Interviewer: The site on this glycosyltransferase from Actinomycetes poses a mixed chemical problem: aromatic and aliphatic side chains lie beside acidic and basic ones, and a binder has to cover the former while accommodating the latter. We begin with a helical minibinder of 79 residues.

The target sequence is: MTTLLVIAKAPVPGRVKTRLTPPFTPLEAAVLAEAALADTLAAAAATQADRHVLVLDGEPGPWLVPGFEILQQGCGGLDERLAAAFAACGGPALLIGMDTPQVTPEILAPALVFDDCDAWFGPAADGGFWALGLAEPDPALLLGVPMSVPETGAVQYERLCAAGLRTRLLPRLRDVDTAVDAADVAALTPAGRFATCHRRLSARSAVAR

The starting binder is: SEEEEERIERLERRIREAIQQIRFLLLFARHALRELREGRGDPERIIEEIIGFLEEMASLIREIRRLREEIERIRREMQ

Folding the sequences together gives this model.
Amino acid sequence: MTTLLVIAKAPVPGRVKTRLTPPFTPLEAAVLAEAALADTLAAAAATQADRHVLVLDGEPGPWLVPGFEILQQGCGGLDERLAAAFAACGGPALLIGMDTPQVTPEILAPALVFDDCDAWFGPAADGGFWALGLAEPDPALLLGVPMSVPETGAVQYERLCAAGLRTRLLPRLRDVDTAVDAADVAALTPAGRFATCHRRLSARSAVAR
Amino acid sequence: SEEEEERIERLERRIREAIQQIRFLLLFARHALRELREGRGDPERIIEEIIGFLEEMASLIREIRRLREEIERIRREMQ
């Protein structure tokens, strides 16, 4: 029984994706974050798993898709919240973030299987990770990993290896963080909600000034 | 000019990201070598993975060189 977890913050203007401002307004940045989250949830929902769980900081909104159980994030740093999310599963789990709308069911499906490995690792272009799969979730694998720094992915991967885990790799993906990231990611998934919103908001920005 | 400065910044971002990817590939290769040394897994598969990591690193190093040359070209034009 394998759980597919998405960890996310509800996309509230001024509270999410502040590095998209400029050129986007705080409201526009929240719209883009919502679209990225919606595309991520759609890809996750289309991926066969025994459970689909959204571990949410904030309130559900219209971006939510059918099929997700919702758990509230607890207190603490991101490492503590990730550890708690894995602990809530009671079994094998794949965790992904909210910021890689280029993700697909084809990318995700292999990482729900642990027959020949103990962990899956998805490196991010910025030096973090976009995905972590654990056959046997253990808080010690996550607690104390420095989050949101260039070293995050390397430290997390080293933890898996130091624990003796046979670790398989997922493709490198790019998180949407800055306006340049947003443009690059939109180009990768031109039919999705994120890319559609990005085109619309970018065209308005160029004209409406 | 401002356009040229923005272009240089985008190229420098690409270099930083290529360096981050090389760091990951070195880490992945190091752990694959450890698995080979300790006799864990299929040695032919592990060797093929290591070769792939090294080929990708070589490609990224060539890209960094190209990007640095382009930055230098733009800077000379700005003078």

What kind of evidence are we discussing?

Designer: The structures are models, and whether a substitution strengthens, weakens or preserves binding is computed rather than measured. Each mutant is built on and compared with the best design so far, the incumbent.

Interviewer: In the binder's first helix, Arg13 lies against the target's Val180 and forms salt bridges with Asp181 and Asp184, close to the like charge of Arg174. Does Arg13Glu compromise binding?

Designer: No, it is predicted to roughly match the starting design, which remains the incumbent. Glu13 makes no lasting contact with the target. Those salt bridges seem to be worth little overall, perhaps because repulsion from Arg174 offsets them.

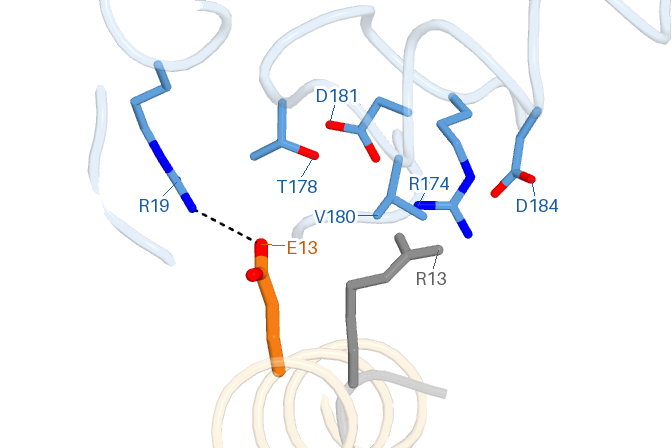
Arg13Glu near the target's Arg174, Val180, Asp181 and Asp184, with the old side chain gray, the new one orange and target residues blue. Dashes in these pictures mark polar contacts in a single prediction; the discussion ignores those that don't recur across predictions.

Interviewer: Further along that helix, Leu27 rests on the target's Ala154, Tyr157 and Glu158. How would you describe the impact of Leu27Phe?

Designer: Strongly negative, by prediction, so leucine stays. The mutant cannot be placed reliably on the target, leaving no new contacts to read. My inference is that a rigid aromatic ring is too bulky against this target helix, even though both side chains are hydrophobic.

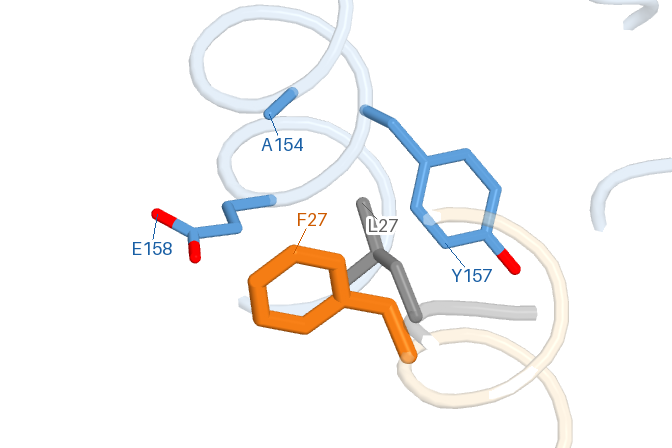
Leu27Phe beside the target's Ala154, Tyr157 and Glu158.

Interviewer: Now Glu17Gly/Phe24Leu/Phe53Leu. The binder's Glu17 pairs with the target's Arg174, near Asp181. Phe24 covers the target's Phe121, Pro123, Gly127 and Gly153, while Phe53, in the second helix, meets Leu169. What's the effect on binding?

Designer: Negative. The predicted loss is large, with no trustworthy binding arrangement, and the mutant is dropped. Glycine removes a charge partner and tends to destabilize helices, while the leucines offer less surface than the rings they replace. Any of these could contribute.

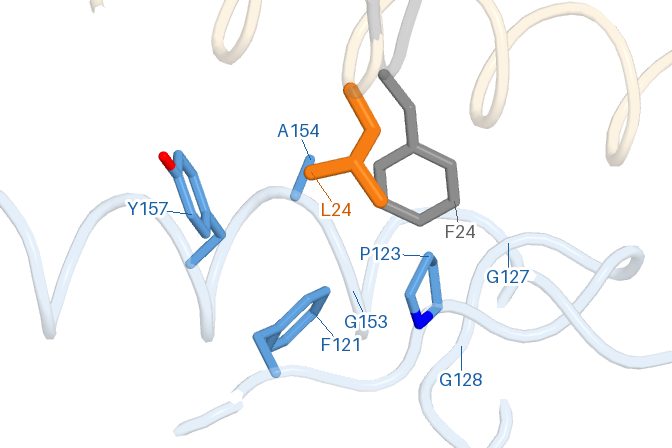
Phe24Leu among the target's Phe121, Pro123, Gly127, Gly153 and Tyr157.

Interviewer: Gln20, in the binder's first helix, touches the target's loop at Gly127. Is Gln20Ile likely to gain or lose affinity?

Designer: Likely to gain, and it becomes the incumbent. Ile20 leans on the neighbouring Asp126 instead. A compact nonpolar side chain may fit against the loop at less cost than a flexible amide that has to shed water. The binder's Arg13 also loses its salt bridge to Asp184, another sign that this pairing is dispensable.

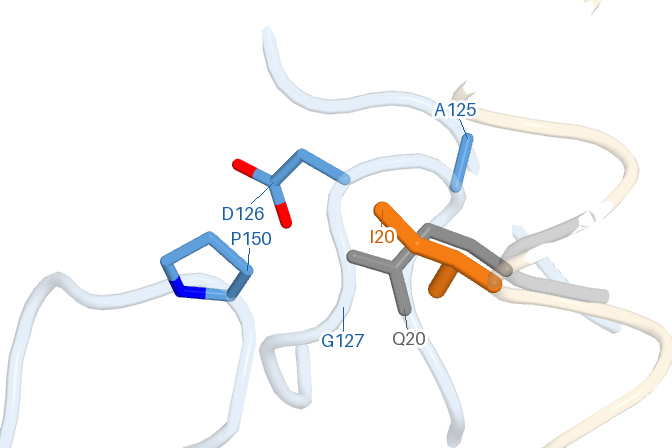
Gln20Ile by the target's Ala125, Asp126, Gly127 and Pro150.

Interviewer: Return to the binder's Glu17, which bridges to the target's Arg174 but also sits near the negative Asp181. Does Glu17Trp compromise binding relative to the incumbent?

Designer: Yes, the prediction is far worse, and glutamate stays. Trp17 does lie against Arg174, but a ring contact apparently cannot replace the salt bridge, and its bulk may be awkward among these charges. The earlier mutant containing Gly17 also lacked the carboxylate, though its other changes cloud the comparison.

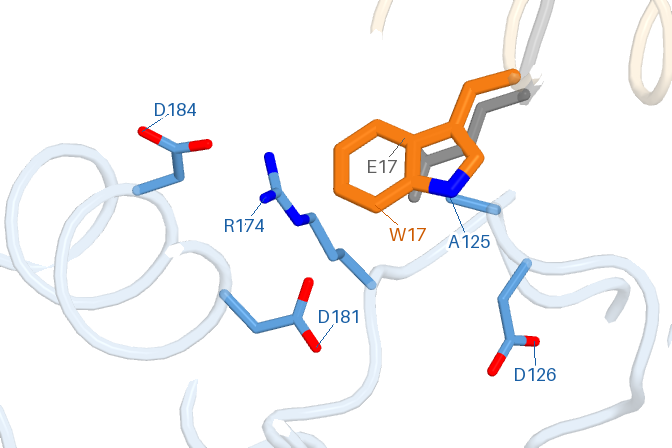
Glu17Trp near the target's Asp126, Arg174, Asp181 and Asp184.

Interviewer: Phe28, also in the first helix, sits against the target's Phe121, Pro123, Tyr157 and Leu169. How would you describe the impact of Phe28Pro?

Designer: Negligible, most likely, so the incumbent stands. Pro28 keeps contact with Tyr157 and Leu169, and the modelled interface rearranges. The binder's Phe24 leaves Gly127 and reaches those same residues, while its Arg14 meets Arg174. Ile20 loses Asp126, and Gln21 loses a hydrogen bond to the target's Arg172. The new contacts may compensate for the missing ring. Proline usually disrupts helices, so I would not generalize from this tolerance.

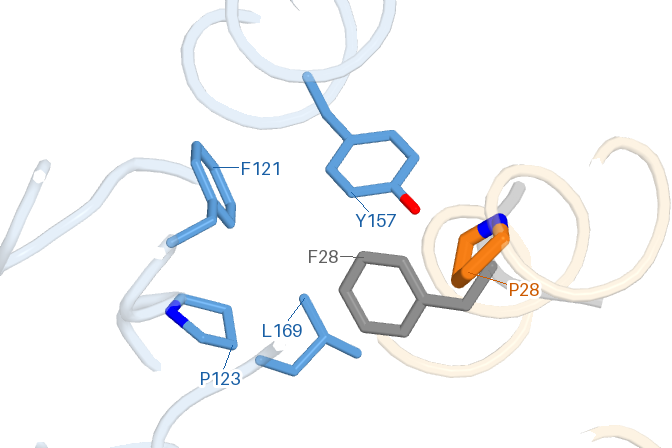
Phe28Pro with the target's Phe121, Pro123, Tyr157 and Leu169.

Interviewer: Consider Arg23Asn/Phe28Asp/Glu56Trp. The binder's Arg23 has no stable target contact, Phe28 occupies that hydrophobic patch, and Glu56, in the second helix, pairs with the target's Arg172. What's the effect?

Designer: Negative, heavily so in the prediction, and none of these is kept. No convincing complex emerges. Burying aspartate in a nonpolar patch should be costly in a way that proline is not, but the Glu56 salt bridge goes too, so I cannot assign the blame.

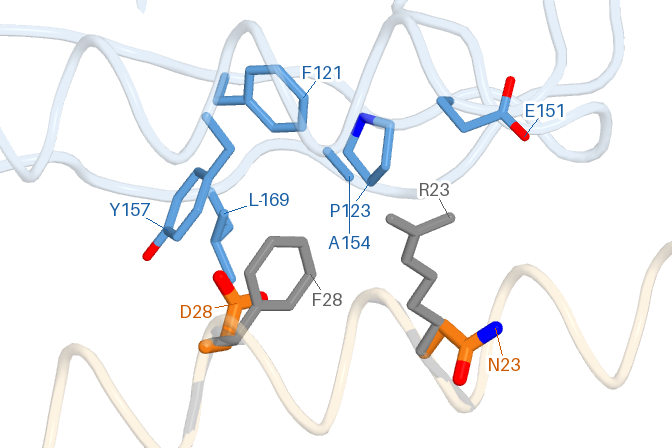
Phe28Asp and Arg23Asn, laid onto the earlier design's pose, with the target's Phe121, Pro123, Ala154, Tyr157 and Leu169.

Interviewer: Next is Arg13Lys/Arg14Tyr/Phe24Met, all in the first helix. In the incumbent, Arg13 only grazes the target's Val180, Arg14 has no lasting contact, and Phe24 covers Phe121, Pro123, Gly127 and Gly153. Is this mutant likely to gain or lose affinity?

Designer: Likely to gain, and it takes over as incumbent with all three substitutions. Lys13 forms a salt bridge with Asp181, though it lies near the positive Arg174. Tyr14 settles on Val180 and Asp184 and hydrogen-bonds to the latter. Met24 fits against Phe121, Gly153 and Ala154, while the binder's Gln21 gives up a hydrogen bond to the Ala124 backbone. Tyrosine plausibly extends the interface, and flexible methionine may follow the surface better, but neither is tested alone.

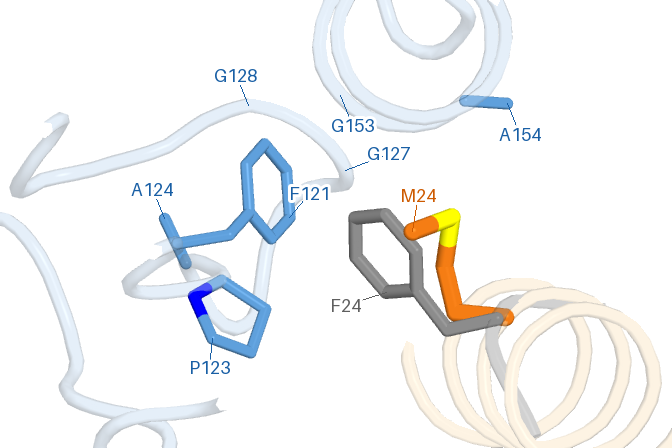
Phe24Met among the target's Phe121, Pro123, Gly127, Gly153 and Ala154.

Interviewer: The first helix's Glu35 just brushes the target's Arg166 and Thr167. Does Glu35Met compromise binding?

Designer: No, computed binding is about the same, and the incumbent is retained. Met35 only skims Arg166, and the binder's Arg40 picks up a hydrogen bond to the backbone of the target's Gly164. This rim is probably too loosely engaged for either change to matter.

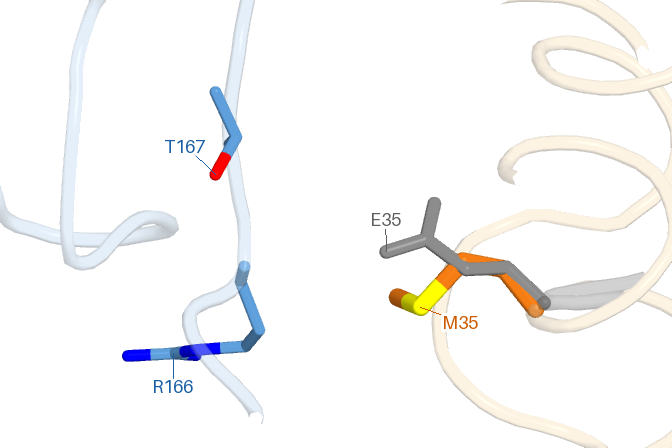
Glu35Met beside the target's Arg166 and Thr167.

Interviewer: Take Glu35Met/Ile46Phe/Ile61Ala. Glu35 has that same light contact, and neither isoleucine, both in the second helix, steadily touches the target. How would you describe the impact?

Designer: Probably negligible, so nothing is carried forward. Met35 now rests on Arg166 and the Arg40 hydrogen bond reappears, but Tyr14 loses its packing against Asp184. Phe46 and Ala61 stay clear of the target. Small gains and losses may simply cancel.

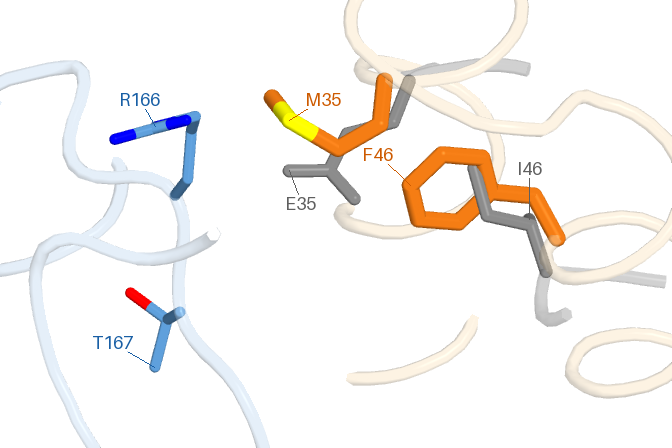
Glu35Met and Ile46Phe, with the target's Arg166 and Thr167.

Interviewer: Arg65, in the binder's second helix, makes no persistent contact with the target. What's the effect of Arg65Glu?

Designer: Neutral, as modelled, and arginine stays. Glu65 makes no contact either, so the charge reversal is presumably too remote to be felt.

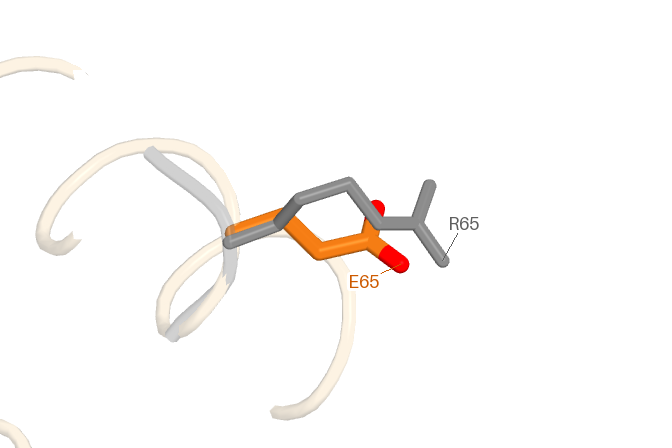
Arg65Glu, with no target residue close enough to be drawn.

Interviewer: Staying on that helix, take Arg45Glu/Ile46Phe/Phe53His. Arg45 lies near the like charge of the target's Arg168, Ile46 is off the interface, and Phe53 meets Leu169. Is a gain or a loss of affinity likely?

Designer: Likely neither; predicted affinity holds, and so does the incumbent. Glu45 and Phe46 find no stable partner, His53 only glances off Leu169, and Tyr14 again stops packing against Asp184. Close contact at position 53 seems dispensable, at least in this combination.

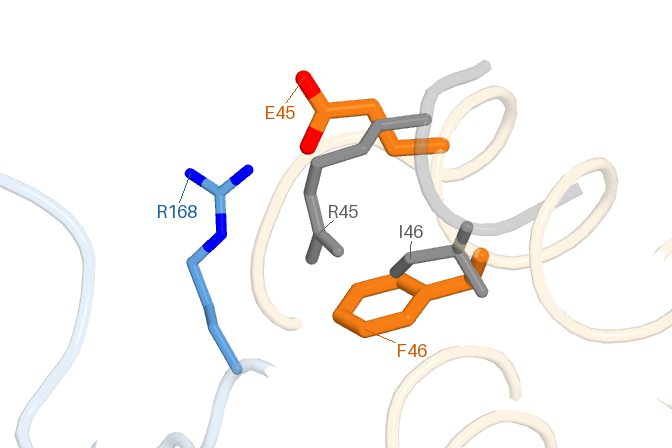
Arg45Glu and Ile46Phe, with the target's Arg168.

Interviewer: Now Tyr14Arg/Ile20Arg/Glu56Tyr. The binder's Tyr14 engages the target's Val180 and Asp184, Ile20 leans on Asp126, and Glu56 pairs with Arg172. Does this compromise binding relative to the incumbent?

Designer: Yes, severely in the prediction, and it is discarded. The model finds no dependable placement. The mutant replaces two packing side chains and removes a salt bridge, while adding positive charge near a site that already carries arginines. Earlier incumbents had Arg14, so that substitution alone seems an unlikely explanation. Both mutants lacking Glu56 fare badly, which is suggestive, but neither isolates it.

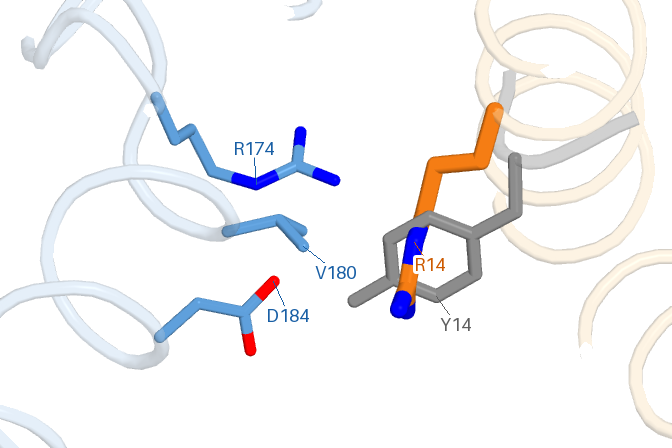
Tyr14Arg near the target's Arg174, Val180 and Asp184.

Interviewer: What about Ile46Phe alone? That second-helix isoleucine has no regular target contact. How would you describe its impact?

Designer: Most likely negligible, and isoleucine is retained. Phe46 does not engage the target, so its added surface presumably goes unused. Tyr14 loses its packing on Asp184, a distant shift that the contacts do not explain.

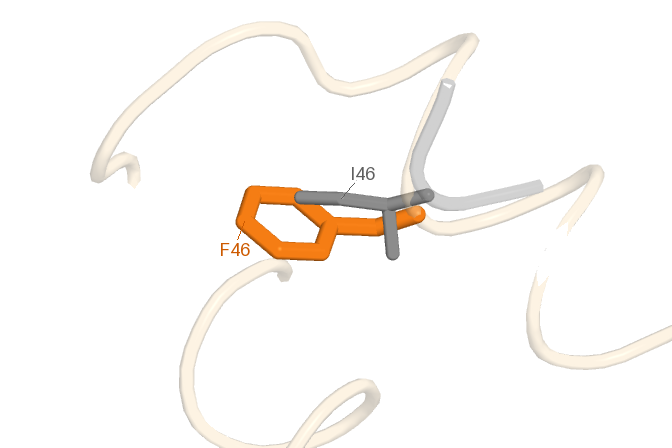
Ile46Phe, with no target residue near enough to show.

Interviewer: And Arg45Glu alone, where the binder's arginine sits near the target's Arg168? What's the effect?

Designer: Neutral, by prediction, leaving the incumbent in place. The like-charge pairing disappears, but Glu45 forms no steady salt bridge, and Tyr14's packing on Asp184 lapses again. Water probably screens the original repulsion well enough that removing it earns little.

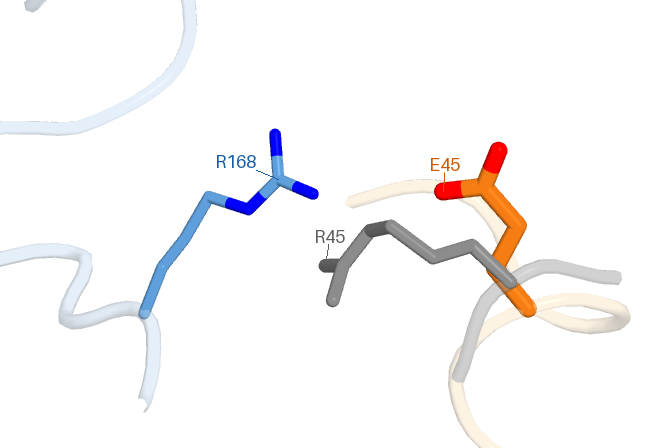
Arg45Glu beside the target's Arg168.

Interviewer: Which design comes out best overall?

Designer: The one carrying Arg13Lys/Arg14Tyr/Gln20Ile/Phe24Met. It is predicted to bind far better than the starting design, with a confidently modelled interface.

Its sequence is: SEEEEERIERLEKYIREAIIQIRMLLLFARHALRELREGRGDPERIIEEIIGFLEEMASLIREIRRLREEIERIRREMQ

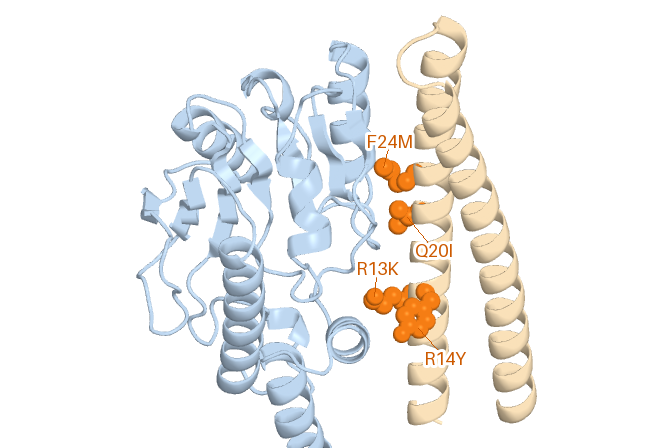
The whole final complex, with the target pale blue, the binder pale orange and the side chains that differ from the start as orange spheres.

Interviewer: So what does this target want from a binder?

Designer: The predictions favor a first helix that lays well-fitted nonpolar side chains along the site. That means isoleucine at 20 against the target's Asp126 loop, leucine at 27 against Ala154 and Tyr157, and an uncharged residue such as phenylalanine at 28 over Phe121 and Leu169, with His31 continuing onto Tyr157 and Cys161. Met24 and Tyr14 are favored as part of a set with Lys13, the tyrosine offering both a ring and a hydrogen bond to Asp184.

Around that core, they favor glutamate at 17 for the target's Arg174. Its Arg172 is met by the binder's Gln21 and Glu56, which look worth keeping, though neither is tested alone. Positions 35, 45, 46 and 65 offer little with the substitutions tried, and charge at 13 matters less than its salt bridges suggest. The clearest things to avoid are phenylalanine at 27 and tryptophan at 17, followed, less certainly, by charged residues at 20 or 28.